# Reading a minibinder interface on a hemerythrin-like protein

An aspartate sits on a helix of the target, a hemerythrin-like domain-containing protein from Bacillales, where it meets both charged and aromatic side chains of a 73-residue helical minibinder. Nearby, nonpolar residues mingle with acidic and basic ones. All structures and binding effects described here are inferred by computation, and none has been measured.

Target sequence: MSGPSLNKLDAHRSIHDGAVTEGRDLMEVLERVYGEKHKKHAIIAARALLDHWETRTISHADSEEEGLYKRKLEENPDISHTLSMLKRDHDLLRILVKEIKERLDEQGVNDDVIDRFKAIYVLVQIHNRDEESYLLDHH

Starting binder: MSLRRKVRYAALLHVIEGRADESEETQAKAIEMFKRVTETLRDNPGLSDAEMRALLEEFQREVEEEVRRARAQ

Each trial makes one substitution in the current lead, the best binder so far, beginning with the starting design.

## Trial 1: A20D

Binder A20, in the loop between the first and second helices, rests against target K40. What happens with aspartate beside that lysine?

Result: Predicted binding is greatly reduced, and the model finds no reliable placement for the binder. Although the charges are complementary, the loop may not accommodate a larger, charged side chain.

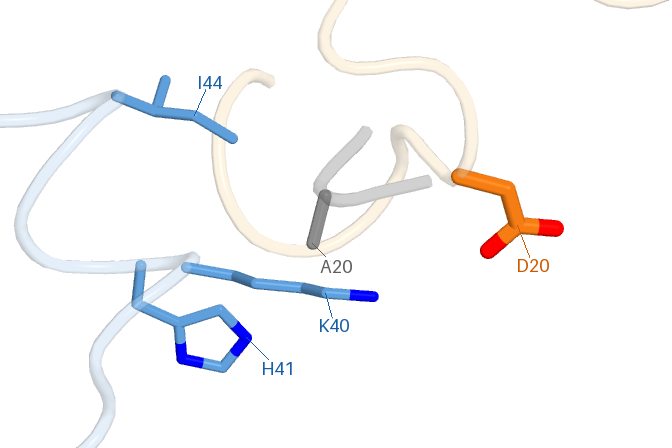
A20D overlaid on the earlier design's pose, with the old side chain in gray, the new one in orange, and target K40, H41 and I44 in blue. In every panel, a dashed line is a polar contact in that particular model; the discussion ignores those that don't recur across predictions.

## Trial 2: R42D

On the binder's second helix, R42 forms a salt bridge with target E22 while lying against the similarly charged target R56. How does reversing its charge with aspartate play out?

Result: The variant is far less likely to bind, by the model, and its position on the target is uncertain. Aspartate probably trades attraction to E22 for repulsion.

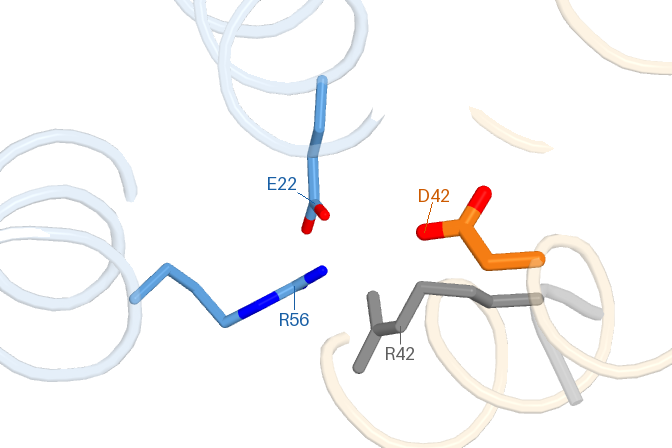
R42D with target E22 and R56.

## Trial 3: A20N

Back in the loop, binder A20 touches target K40. What does a neutral, polar asparagine do here?

Result: It comes out far behind in the prediction. Asparagine keeps the K40 contact and adds packing and a hydrogen bond with target H41, so the contacts do not explain the drop. Its extra bulk may strain the loop.

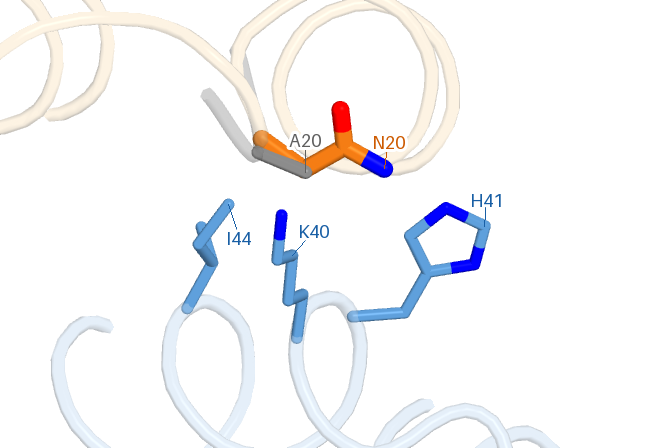
A20N with target K40, H41 and I44.

## Trial 4: I16L

I16, on the binder's first helix, nestles against target H41, I44 and A45. Does switching to its isomer, leucine, matter?

Result: Predicted affinity is much lower. Leucine touches the same residues and adds a backbone hydrogen bond with H41, while binder E17 loses contact with that histidine. Leucine branches farther from the backbone than isoleucine, a shape that may fit this spot poorly.

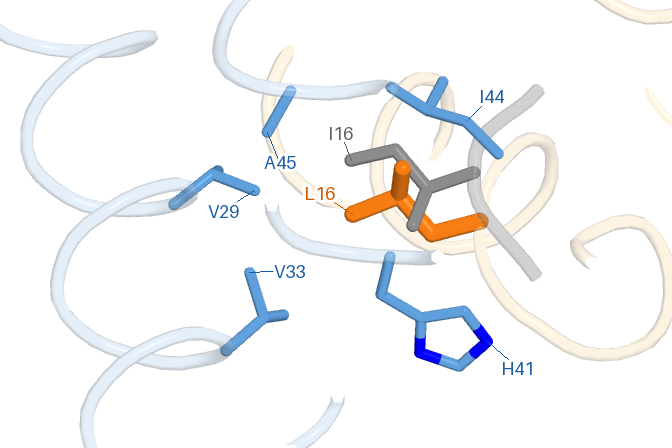
I16L with target V29, V33, H41, I44 and A45.

## Trial 5: R5E

Binder R5, early in the first helix, makes salt bridges with target D25 and E28 but sits near the positive target R24. How does glutamate fare among these mixed charges?

Result: The substitution is predicted to be strongly deleterious, and no dependable bound arrangement emerges. A likely cause is that glutamate gives up the salt bridges and faces acidic neighbors.

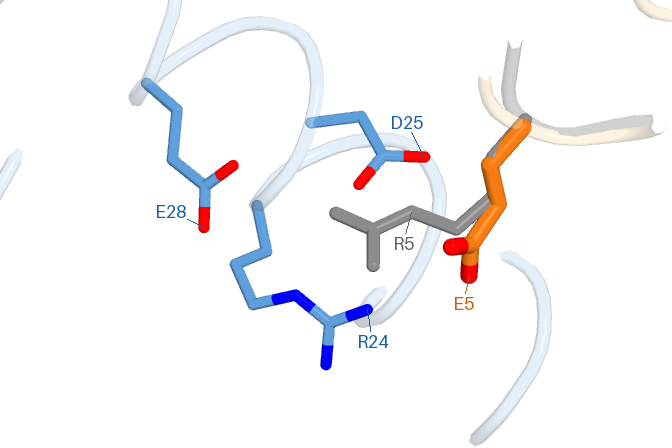
R5E overlaid on the earlier design's pose, with target R24, D25 and E28.

## Trial 6: A20L

Binder A20 offers target K40 only a methyl group. What if it becomes leucine, a larger nonpolar residue?

Result: Predicted binding is sharply reduced. Leucine only grazes target I44, and among other shifts, binder D21 loses its salt bridge with target K40. Charged, polar and nonpolar replacements all fall behind alanine, suggesting that small size is what counts.

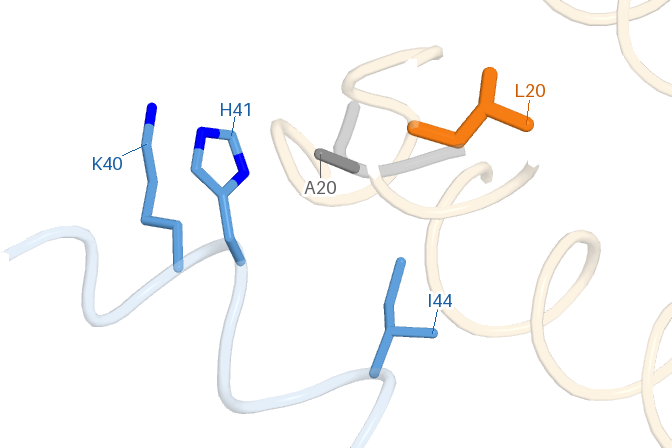
A20L with target K40, H41 and I44.

## Trial 7: L13E

Binder L13, on the first helix, just brushes target V29. What does glutamate change?

Result: Predicted binding is essentially unchanged, and the starting design remains the current lead. Glutamate forms a salt bridge with target R32, while binder E17 loses contact with target H41. The new pair may add little because water competes for both charges.

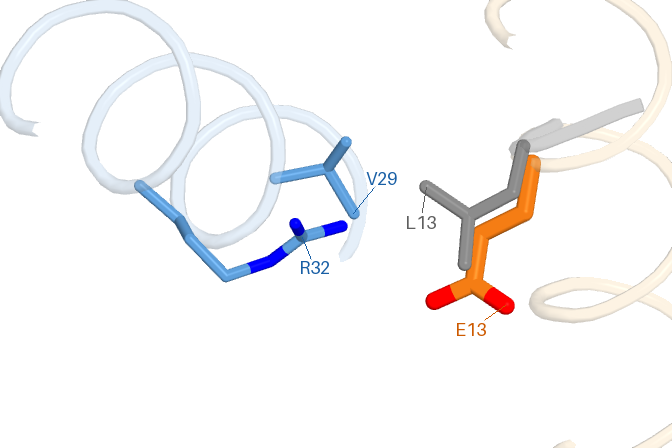
L13E with target V29 and R32.

## Trial 8: R5L

Binder R5 pairs with target D25 and E28, close to the like charge of target R24. What follows when leucine removes its charge altogether?

Result: By the model, this variant is much less likely to bind, and it cannot be placed with confidence. Leucine offers neither salt bridges nor hydrogen bonds, which probably leaves this polar patch without a suitable partner.

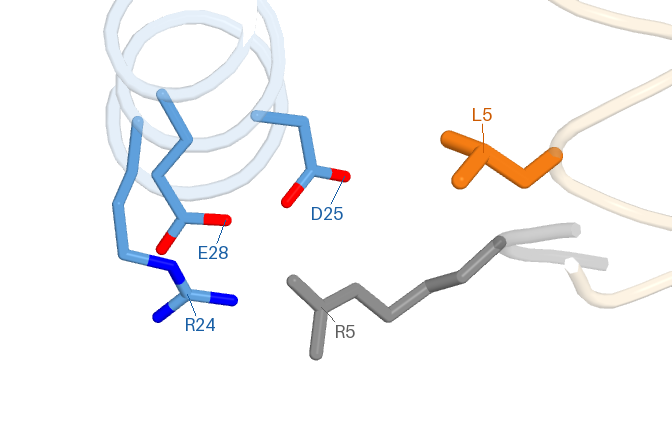
R5L overlaid on the earlier design's pose, with target R24, D25 and E28.

## Trial 9: I16V

Binder I16 lies against target H41, I44 and A45. How does valine, one carbon smaller, compare?

Result: Predicted affinity is higher, and I16V enters the current lead. Valine keeps those contacts and adds target V29, while binder E17 gains a salt bridge with target R32. Unlike leucine, valine retains isoleucine's branch next to the backbone, and its compactness may let the helix settle closer.

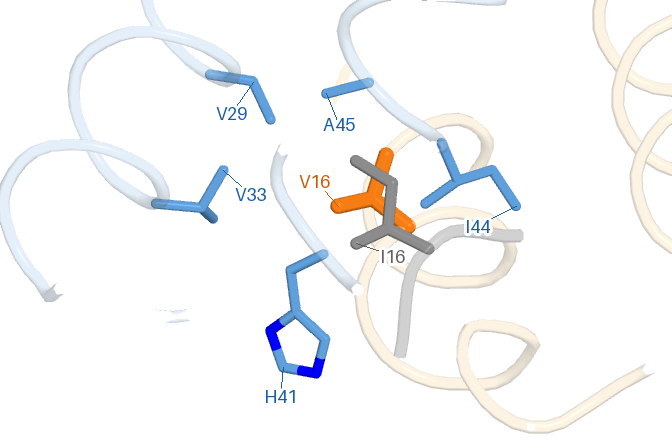
I16V with target V29, V33, H41, I44 and A45.

## Trial 10: V15F

Next door on the first helix, binder V15 touches target I44. What is the effect of a phenylalanine ring here?

Result: The variant comes out far behind in the prediction, with no trustworthy pose to inspect. The ring may be too bulky for the space beside I44.

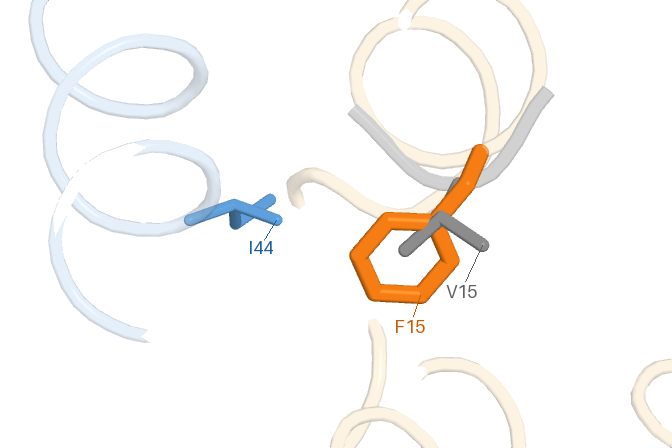
V15F with target I44.

## Trial 11: Y9Q

Binder Y9, on the first helix, lies over target D25 and V29 and hydrogen-bonds to target E28. What happens when glutamine takes its place?

Result: Predicted binding is improved, so Y9Q is carried forward. Glutamine preserves those contacts and adds a hydrogen bond to the backbone of D25, while binder R8 now leans on target D25 and L26. A slim, flexible amide may suit this acidic stretch better than a rigid ring.

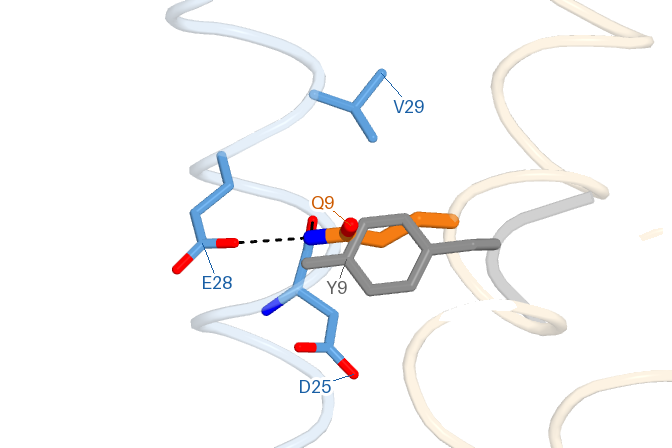
Y9Q with target D25, E28 and V29.

## Trial 12: K35I

On the second helix, binder K35 rests against target D51 and forms a salt bridge with it. How does isoleucine do in this position?

Result: Predicted affinity is lower. Isoleucine still touches D51 but cannot pair with its charge, and binder T38 loses contact with target E22. Packing alone seems insufficient beside this aspartate.

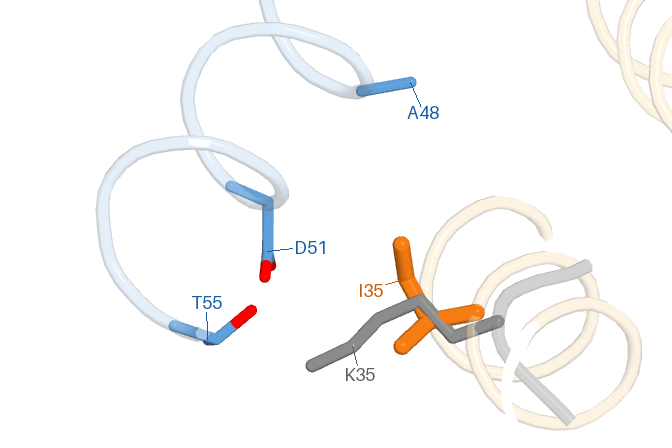
K35I with target A48, D51 and T55.

## Trial 13: E24D

In the current lead, E24 on the binder's second helix makes only glancing contact with target R47. Does shortening it to aspartate make a difference?

Result: The substitution is predicted to be neutral and is not kept. Aspartate forms a salt bridge with R47, but binder R5 and K35 lose some packing, which may offset the gain.

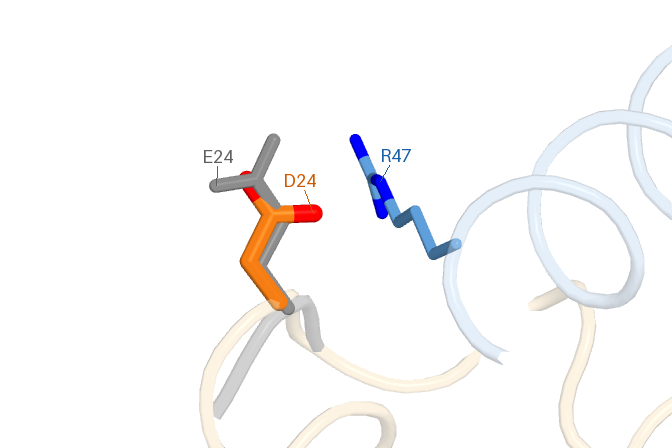
E24D with target R47.

## Trial 14: F34W

Binder F34, on the second helix, presses against target L26. What does the larger ring system of tryptophan bring?

Result: The variant is less likely to bind, by the model. Tryptophan reaches target A48 as well as L26, but binder I31 loses its contact with A48 and binder R8 its contact with L26. The bigger side chain appears to displace its neighbors.

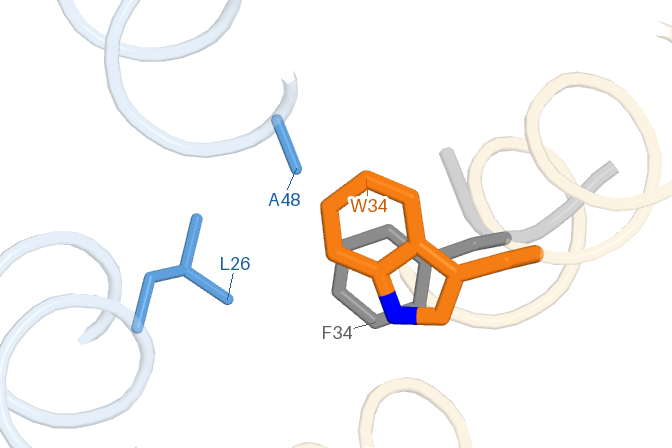
F34W with target L26 and A48.

## Trial 15: E17R

Binder E17, late in the first helix, sits against target H41. What if arginine reverses its charge?

Result: Predicted affinity is about the same, so glutamate stays. Arginine keeps the H41 contact and pairs with target E36, but also approaches the positive target R32. Attraction and repulsion may roughly cancel.

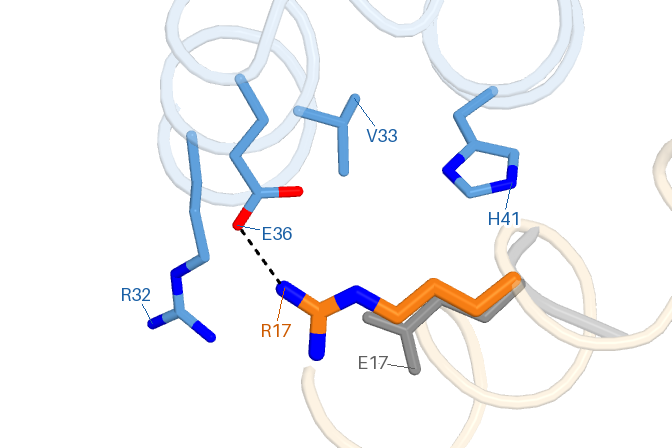
E17R with target R32, V33, E36 and H41.

## Trial 16: R42L

Binder R42 bridges to target E22 and lies alongside the positive target R56. How does an uncharged leucine fare between them?

Result: The substitution is predicted to be highly deleterious. Leucine scarcely reaches either residue. Together with R42D, this suggests that arginine's length and pairing with E22 outweigh any repulsion from R56.

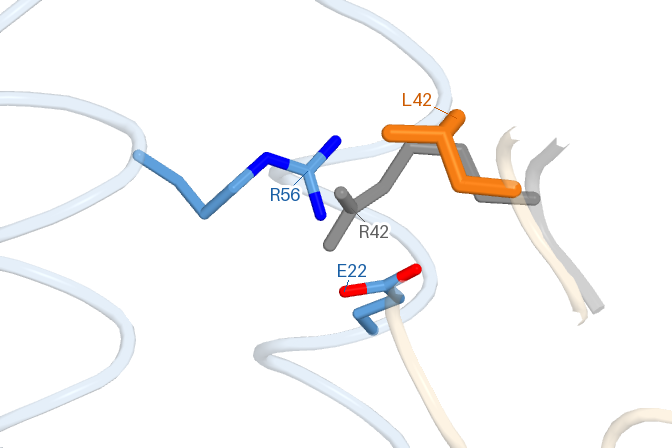
R42L with target E22 and R56.

## Trial 17: L12I

Binder L12, midway along the first helix, meets the nonpolar target residues L26 and V29. Does isoleucine's different branching matter here?

Result: The variant comes out level in the prediction, and leucine is retained. Isoleucine keeps both contacts and adds target A48, while binder R8 and I31 lose some packing. This patch seems to accept either shape.

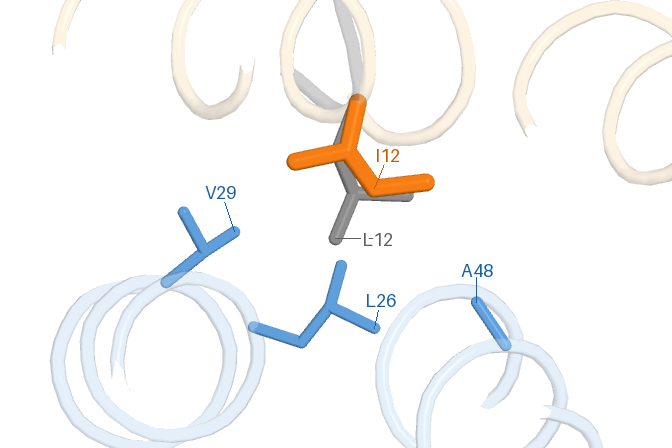
L12I with target L26, V29 and A48.

## Trial 18: R19V

R19, in the binder's loop, only skims target I44. What happens with a short, nonpolar valine?

Result: The substitution is predicted to be beneficial and joins the current lead. Valine settles against I44 and binder I31 gains contact with target R47, although some contacts disappear, including the salt bridge from binder R5 to target E28. A compact hydrophobic group probably matches I44 better than a long, charged one.

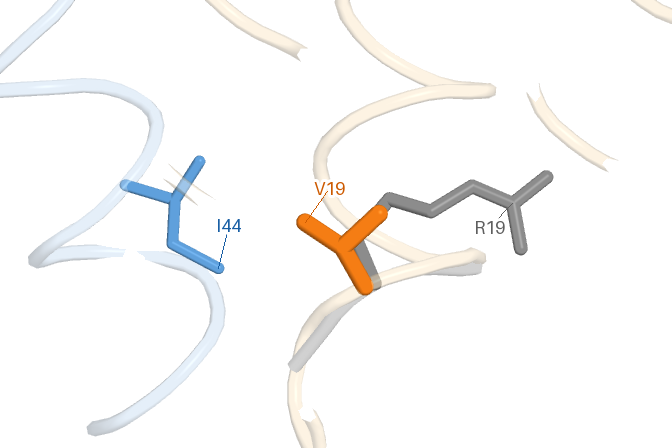
R19V with target I44.

## Trial 19: R5S

Binder R5 now lies against target T21 and D25, forming a salt bridge with D25 and remaining near target R24. How does a small, polar serine compare?

Result: Predicted binding is effectively unchanged, and arginine stays. Serine hydrogen-bonds to both R24 and D25. Given the glutamate and leucine results, a compatible polar partner may matter more than positive charge, though those trials use an earlier lead.

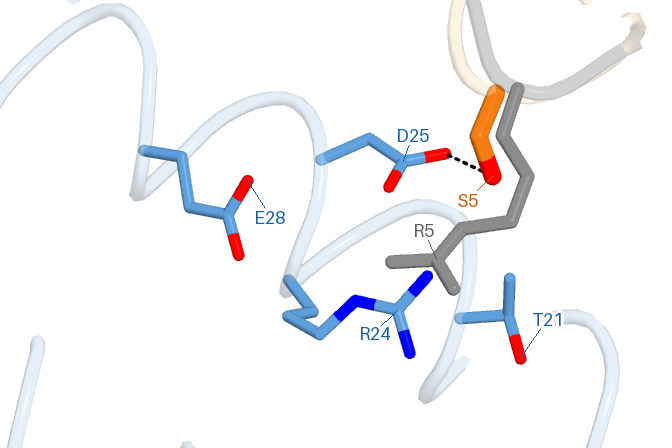
R5S with target T21, R24, D25 and E28.

## The final design

The best design carries I16V, Y9Q and R19V, and comes out far ahead of the start in the prediction.

Final binder: MSLRRKVRQAALLHVVEGVADESEETQAKAIEMFKRVTETLRDNPGLSDAEMRALLEEFQREVEEEVRRARAQ

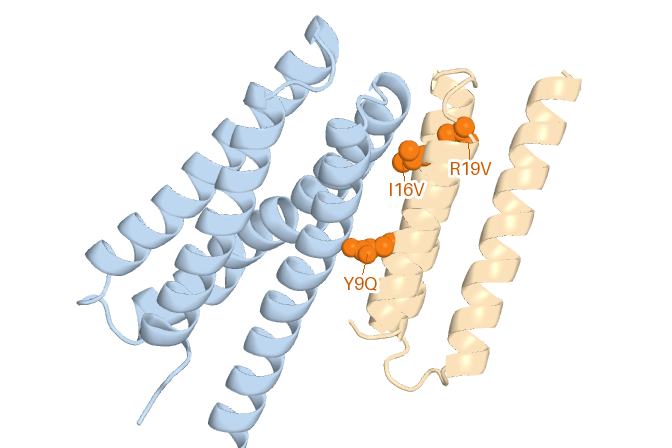
The whole final complex, with the target in pale blue, the binder in pale orange and the side chains that differ from the start as orange spheres.

## What this target wants from a binder

The predictions favor closely fitted nonpolar side chains at the center. Binder L12 and F34 cover target L26, while binder V16, V19 and I31 gather around target I44. Valine is the preferred residue among those tried at binder positions 16 and 19, and position 12 accepts leucine or isoleucine.

Around that center, the model favors polar partners for the target's acids: binder R42 for target E22, binder K35 for target D51, and binder Q9 for target D25 and E28. Binder R5 and R8 also pair with D25, and serine can stand in at position 5.

The predictions argue against acidic or nonpolar residues at binder positions 5 and 42, isoleucine at 35 and leucine at 16. They also disfavor added bulk at 15, 20 and 34, even where the larger side chain makes new contacts.